Researcher: The site on ribosomal protein L35Ae includes a phenylalanine in a loop just past a short helix, and the binder is a nanobody.

The target sequence is MATDRLYSKGRVLGYERAMRNQNPNTSLIQVEGVQTTKDAQFYLGKRIAYVYRAKREVNGSKIRVIWGRIARTHGTNGVVKARFRNNLPPKSFGASVRIVSSQGT

The starting nanobody is QVQLQESGGGLVQAGGSLRLSCAASGSNVNIYSAGWYRQAPGKQREFVAISYKKYTNYAGSVKGRFTISRDNAKNTVYLQMNSLEPEDTAVYYCNVLSRGNLYWGQGTQVTVSA

Here is the predicted structure of the unmutated complex.
Amino acid sequence: MATDRLYSKGRVLGYERAMRNQNPNTSLIQVEGVQTTKDAQFYLGKRIAYVYRAKREVNGSKIRVIWGRIARTHGTNGVVKARFRNNLPPKSFGASVRIVSSQGT
Amino acid sequence: QVQLQESGGGLVQAGGSLRLSCAASGSNVNIYSAGWYRQAPGKQREFVAISYKKYTNYAGSVKGRFTISRDNAKNTVYLQMNSLEPEDTAVYYCNVLSRGNLYWGQGTQVTVSA
């Protein structure tokens, strides 16, 4: 079995709410397989990536990545707040994201 | 604060249909985003569908068979499930993002027999 690359999965739930609207700088992420705040604390500071396929190539690839970091736990059931370098697009809601399990260079 | 109650689950034969409902109650309920998730025995909870503003997205395994909708006047979210398969058997949970907080229901069982 190939186990030389490990990461956890998350799901985009939406933007953090601010006042009467939304804060697109921060997205709410459900960490898959995590159901408690205690277990979610493991993920604080981890890198997180939204990976999608665009129609146009850039540098020979149609794959795009928006990187971010998990900043805080949210609530009681495995949700975290993540800040991304670029705001996630609304098409990302419900989409999978990848949470890097190691701090390799 | 918001409380969610799922209903409409049950036993259905393969090829059949069910409509799940998720009623949100409480003061100042304002459904910002809503979704459906499911958890089969021994598996992790997985995404099924989300409704955010005018956007809807679905898991690939249910696209074309399931439809999420909502009625904001009734504070209710629906999941219409058509062409059900045994692999759809799971406890189905709704969630609602309301006033910046994410709420979850307790789930409703869906069982699809061959």

What are the answers based on?

Modeller: Every structure and outcome here comes from prediction, and no binding has been measured. Numbering is sequential along each chain, with no antibody scheme. Each round is compared with the parent, meaning the best design so far.

Researcher: What happens with I50V, in CDR2?

Modeller: It is predicted to weaken binding. The binder's Ile50 packs against the target's Leu13, Phe93 and Gly94, a nonpolar patch where strand and loop meet. With valine, the complex has no reliable placement. Valine is one carbon shorter, so it probably fills that space less well.

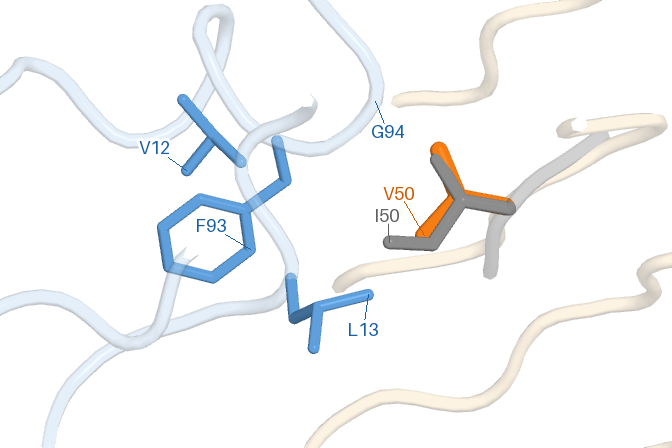
I50V near the target's Val12, Leu13, Phe93 and Gly94, with the old side chain gray, the new one orange and target residues blue. Here and below, any dashes link polar atoms that lie close in one sampled model; the text follows the consensus of the predictions, so the two can differ.

Researcher: And L102R, in CDR3?

Modeller: That variant is expected to be a much weaker binder. The binder's Leu102 rests on the target's Leu13, and with arginine no dependable pose emerges. A long, charged side chain is likely a poor partner for that hydrocarbon surface.

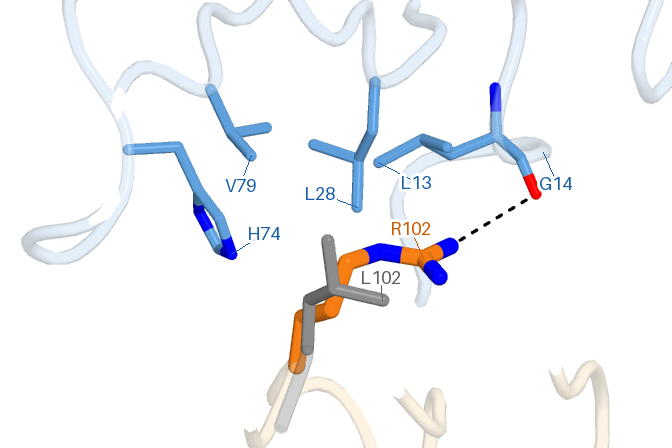
L102R with the target's Leu13, Gly14, Leu28, His74 and Val79.

Researcher: What about I50T?

Modeller: The substitution is predicted to diminish binding. The docking becomes uncertain, where isoleucine sits against the target's Leu13 and Phe93. Threonine keeps the branch near the backbone but is shorter and polar. Together with valine, it suggests that this position needs isoleucine's nonpolar bulk.

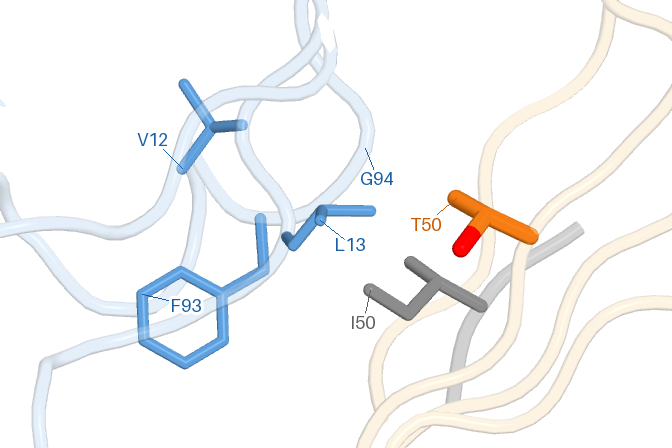
I50T beside the target's Val12, Leu13, Phe93 and Gly94.

Researcher: How does N57I, in CDR2, fare?

Modeller: It is predicted to weaken binding sharply. The binder's Asn57 hydrogen bonds to the backbone of the target's Lys91 and Phe93. Isoleucine's side chain cannot make such bonds, which may be why the model finds no convincing arrangement.

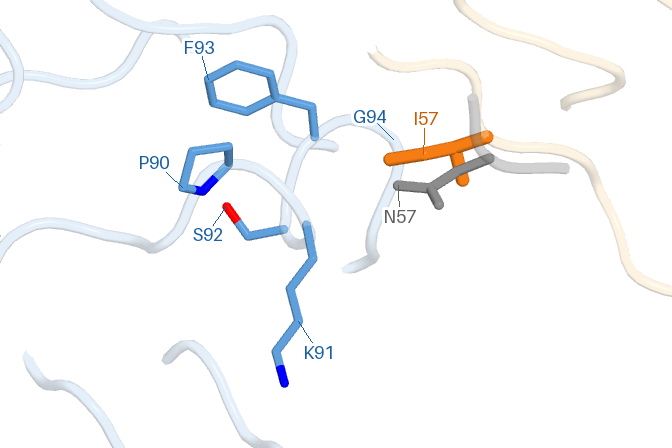
N57I alongside the target's Pro90, Lys91, Ser92, Phe93 and Gly94.

Researcher: What does R99W do in CDR3?

Modeller: A weaker binder is expected. The binder's Arg99 has no consistent contact with the target, and the tryptophan variant yields no trustworthy pose, so the contacts do not explain this result.

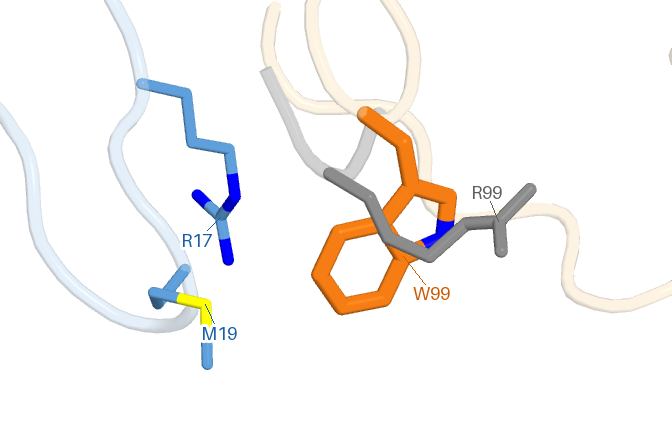
R99W with the target's Arg17 and Met19.

Researcher: And Y55D/R99M, spanning CDR2 and CDR3?

Modeller: Together they are predicted to diminish binding greatly. The binder's Tyr55 lies against the target's Pro90 in the helix, while Arg99 has no stable partner. The variant's placement is unresolved. An aromatic ring and a positive charge disappear at once, so neither substitution can take the blame alone.

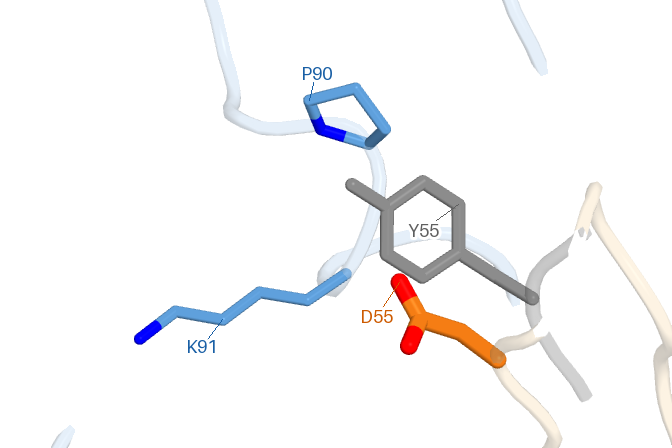
Y55D near the target's Pro90 and Lys91.

Researcher: What comes of N57S?

Modeller: It is expected to be a weaker binder. Serine can form hydrogen bonds, yet no firm pose results. Its short hydroxyl side chain probably cannot reach the backbone of the target's Lys91 and Phe93 as asparagine's amide does.

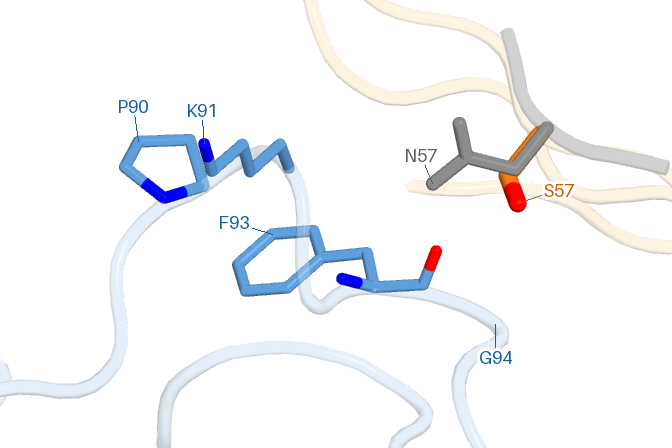
N57S with the target's Pro90, Lys91, Phe93 and Gly94.

Researcher: How about L102I?

Modeller: This is predicted to weaken binding. The parent's leucine meets the target's Leu13, whereas the isoleucine variant cannot be positioned with any certainty. The two side chains have the same atoms and differ in where they branch, so shape seems to matter as well as hydrophobicity.

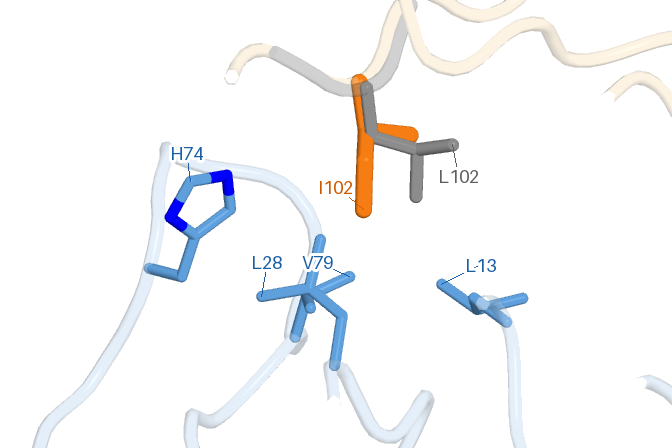
L102I among the target's Leu13, Leu28, His74 and Val79.

Researcher: What does N57P give?

Modeller: A far weaker binder is expected, again without a credible docking. Proline offers no hydrogen bond donor to the backbone of the target's Lys91 and Phe93, and it constrains the binder's own chain. All the replacements here point to a need for asparagine's combination of polarity and reach.

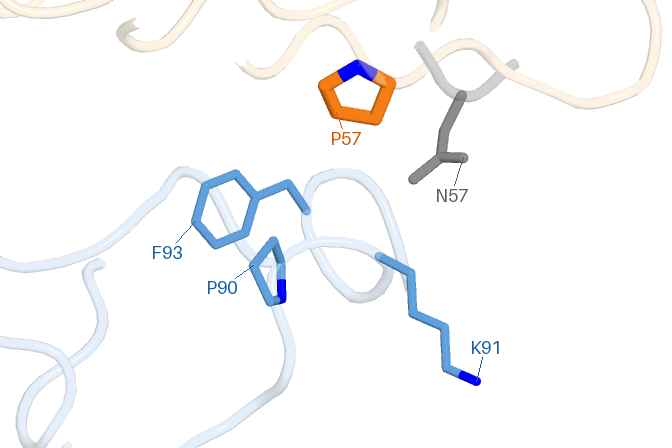
N57P near the target's Pro90, Lys91 and Phe93.

Researcher: What is the effect of G100D, in CDR3?

Modeller: It is predicted to strengthen binding, and the variant becomes the parent. The binder's Gly100 only grazes the target's His74. Asp100 packs against that loop histidine and makes a backbone hydrogen bond to it, while the binder's Lys53 gains contact with the target's Gln22. Aspartate is less flexible than glycine and may steady CDR3, besides adding contact surface.

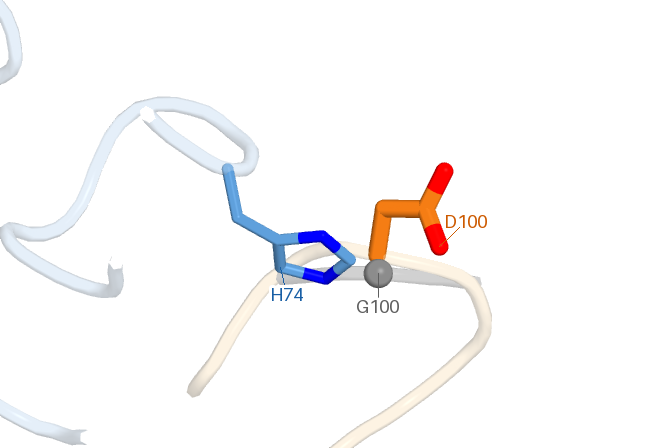
G100D by the target's His74, with the old binder laid onto the new pose.

Researcher: And N101E, next door?

Modeller: Predicted binding is essentially unchanged, so the parent keeps asparagine. The binder's Asn101 hydrogen bonds to the target's Thr76, including its backbone. Glutamate retains those bonds, adds one to the target's Asn77 and packs on Gly75 and Thr76. The cost of stripping water from a charged group may offset the extra contacts.

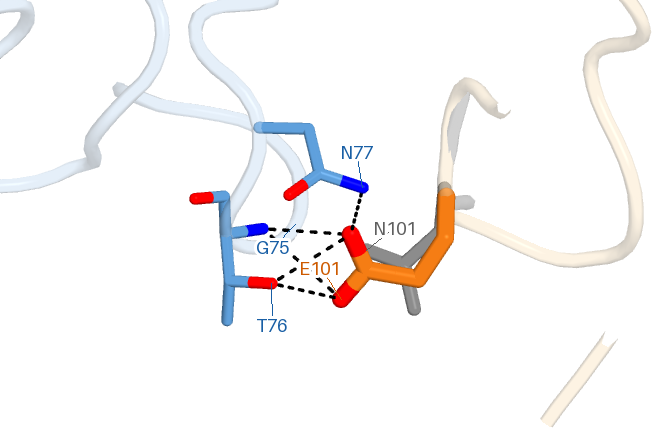
N101E beside the target's Gly75, Thr76 and Asn77.

Researcher: What does L102I do on this parent?

Modeller: It is predicted to diminish binding severely. The binder's Leu102 now nestles among the target's Leu13, Gln30 and Val79, all in strands, and makes a backbone hydrogen bond to Asn77. Isoleucine again leaves the pose in doubt. Branching next to the backbone plausibly spoils this close fit.

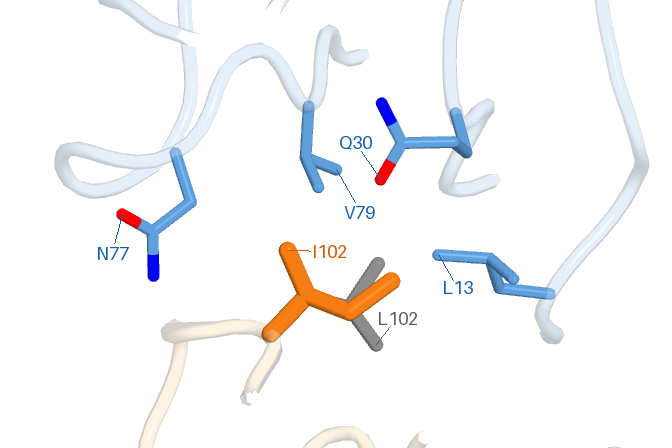
L102I with the target's Leu13, Gln30, Asn77 and Val79.

Researcher: What about Y32D/D100G, in CDR1 and CDR3?

Modeller: The pair is expected to make a much weaker binder. The binder's Tyr32 packs on the target's Arg17 and hydrogen bonds to the backbone of Tyr15, Glu16 and Arg17. Asp32 trades all that for a salt bridge with Arg17. Gly100 keeps the backbone bond to the target's His74 but loses the packing. The pose shifts, and the binder's Tyr52 loses its hold on the target's Gly14 and Tyr15. The salt bridge apparently cannot make up for these losses, though the two substitutions' shares are unknown.

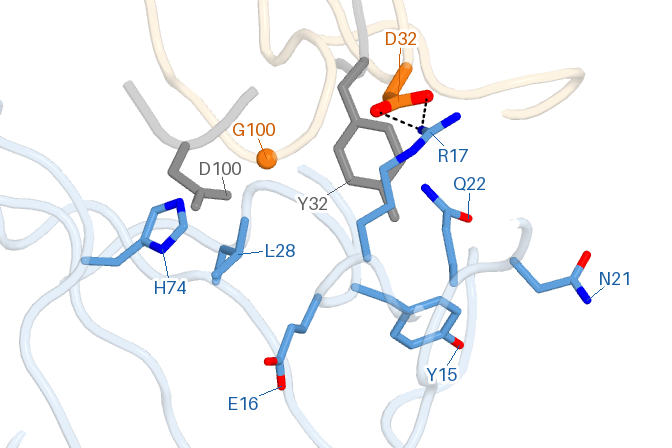
Y32D/D100G with the target's Tyr15, Glu16, Arg17, Asn21, Gln22, Leu28 and His74.

Researcher: And Y55D by itself?

Modeller: It is predicted to leave binding about the same, and the parent keeps tyrosine. At this binder position, both side chains pack against the target's Pro90 and Phe93, so the ring looks dispensable here. That does not pin the earlier double substitution's result on R99M, because the parent has changed since then.

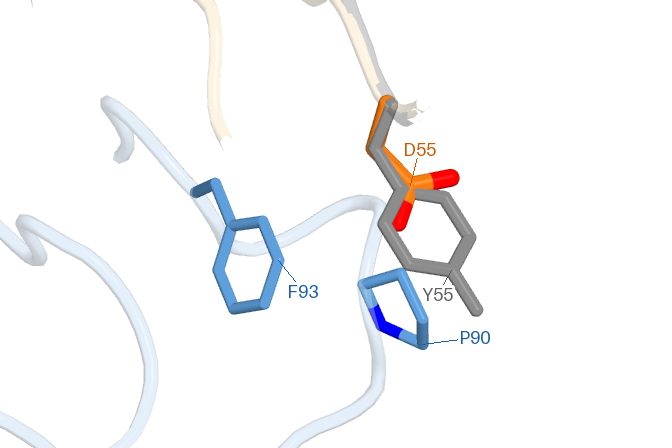
Y55D against the target's Pro90 and Phe93.

Researcher: How does K53L, in CDR2, turn out?

Modeller: It is predicted to boost binding and is carried forward. The binder's Lys53 packs on the target's Gln22, whereas leucine merely brushes Gln22 and Arg17. Elsewhere, the binder's Leu97 gains packing on the target's Leu28, as does Asn101 on Gly75, while Tyr32 gives up its bonds to the backbone of the target's Tyr15 and Arg17. Leucine itself adds little contact, so the benefit may come from removing a positive charge near Arg17 or from CDR3 seating better.

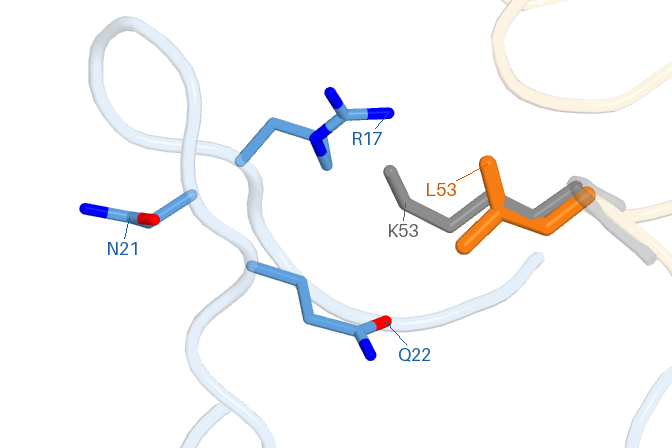
K53L near the target's Arg17, Asn21 and Gln22.

Researcher: What happens with L102T?

Modeller: A weaker binder is expected. Threonine keeps the backbone hydrogen bond to the target's Asn77 and the packing on Val79, and it hydrogen bonds to Gln30. However, it loses leucine's packing on the target's Leu13 and Gln30. The polar bond seems a poor exchange for that nonpolar fit.

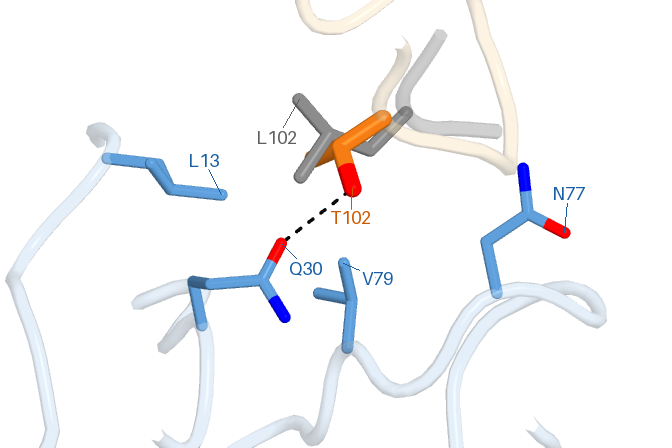
L102T among the target's Leu13, Gln30, Asn77 and Val79.

Researcher: And S33N/L53G, in CDR1 and CDR2?

Modeller: The combination is predicted to strengthen binding, and both substitutions are kept. The binder's Asn33 hydrogen bonds to the backbone of the target's Leu13, as serine does. Gly53 has no lasting contact, where leucine has only a faint one. The binder's Tyr52 now packs on the target's Gln22, and Ser98 makes a backbone hydrogen bond to His74. In exchange, Ile50 leaves the target's Gly94, and Tyr52 loses its bond to the Tyr15 backbone. Glycine may give Tyr52 room to move, but neither substitution is tested alone.

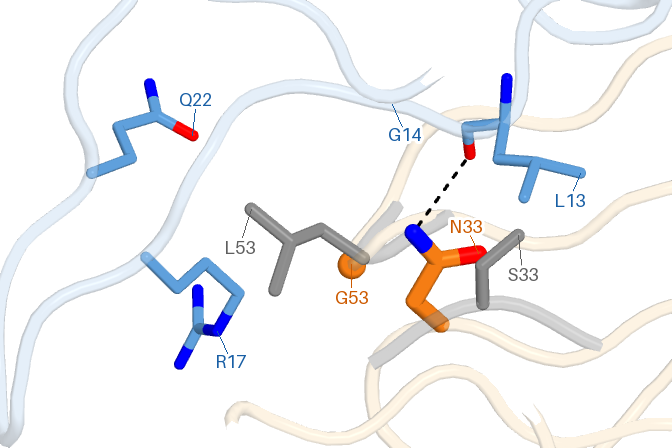
S33N/L53G with the target's Leu13, Gly14, Arg17 and Gln22.

Researcher: Which design is best overall?

Modeller: The one carrying S33N/K53G/G100D. It is expected to be a much stronger binder than the starting nanobody, and its modelled interface is well defined.

Its sequence is QVQLQESGGGLVQAGGSLRLSCAASGSNVNIYNAGWYRQAPGKQREFVAISYGKYTNYAGSVKGRFTISRDNAKNTVYLQMNSLEPEDTAVYYCNVLSRDNLYWGQGTQVTVSA

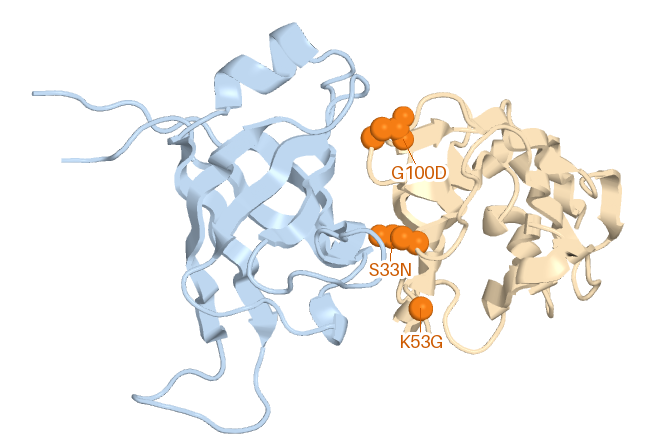
The whole final complex, with the target pale blue, the binder pale orange and the side chains that differ from the start as orange spheres.

Researcher: What does this target want from a binder?

Modeller: The predictions favor well-fitted nonpolar side chains around the target's Leu13. The binder's Ile50 bridges Leu13 and Phe93, Leu97 covers Leu13 and Leu28, and Leu102 fits among Leu13, Gln30 and Val79. Aromatic residues extend that surface: the binder's Tyr32 lies on the target's Arg17, and Tyr52 spans Gly14, Tyr15, Arg17, Gln22 and Phe93. The framework's Tyr37 and Phe47 meet the target's Arg11, though they and Tyr52 and Leu97 are never varied.

The favored polar contacts largely involve backbone. The binder's Asn57 bonds to the backbone of the target's Phe93, Asn33 to that of Leu13, and Asn101 to that of Thr76, while CDR3 uses its own backbone to reach the target's His74 and Asn77. Aspartate is preferred to glycine at binder position 100, perhaps for loop shape, since its direct contact does not persist in the final model. Position 53 does better without lysine, and aspartate at 55 and glutamate at 101 are each tolerated on the parent tested.

The predictions argue against shortening the binder's Ile50, replacing Asn57, placing tryptophan at 99, or exchanging Leu102 for a charged, polar or differently branched residue. They also caution against giving up established packing for a new salt bridge or hydrogen bond.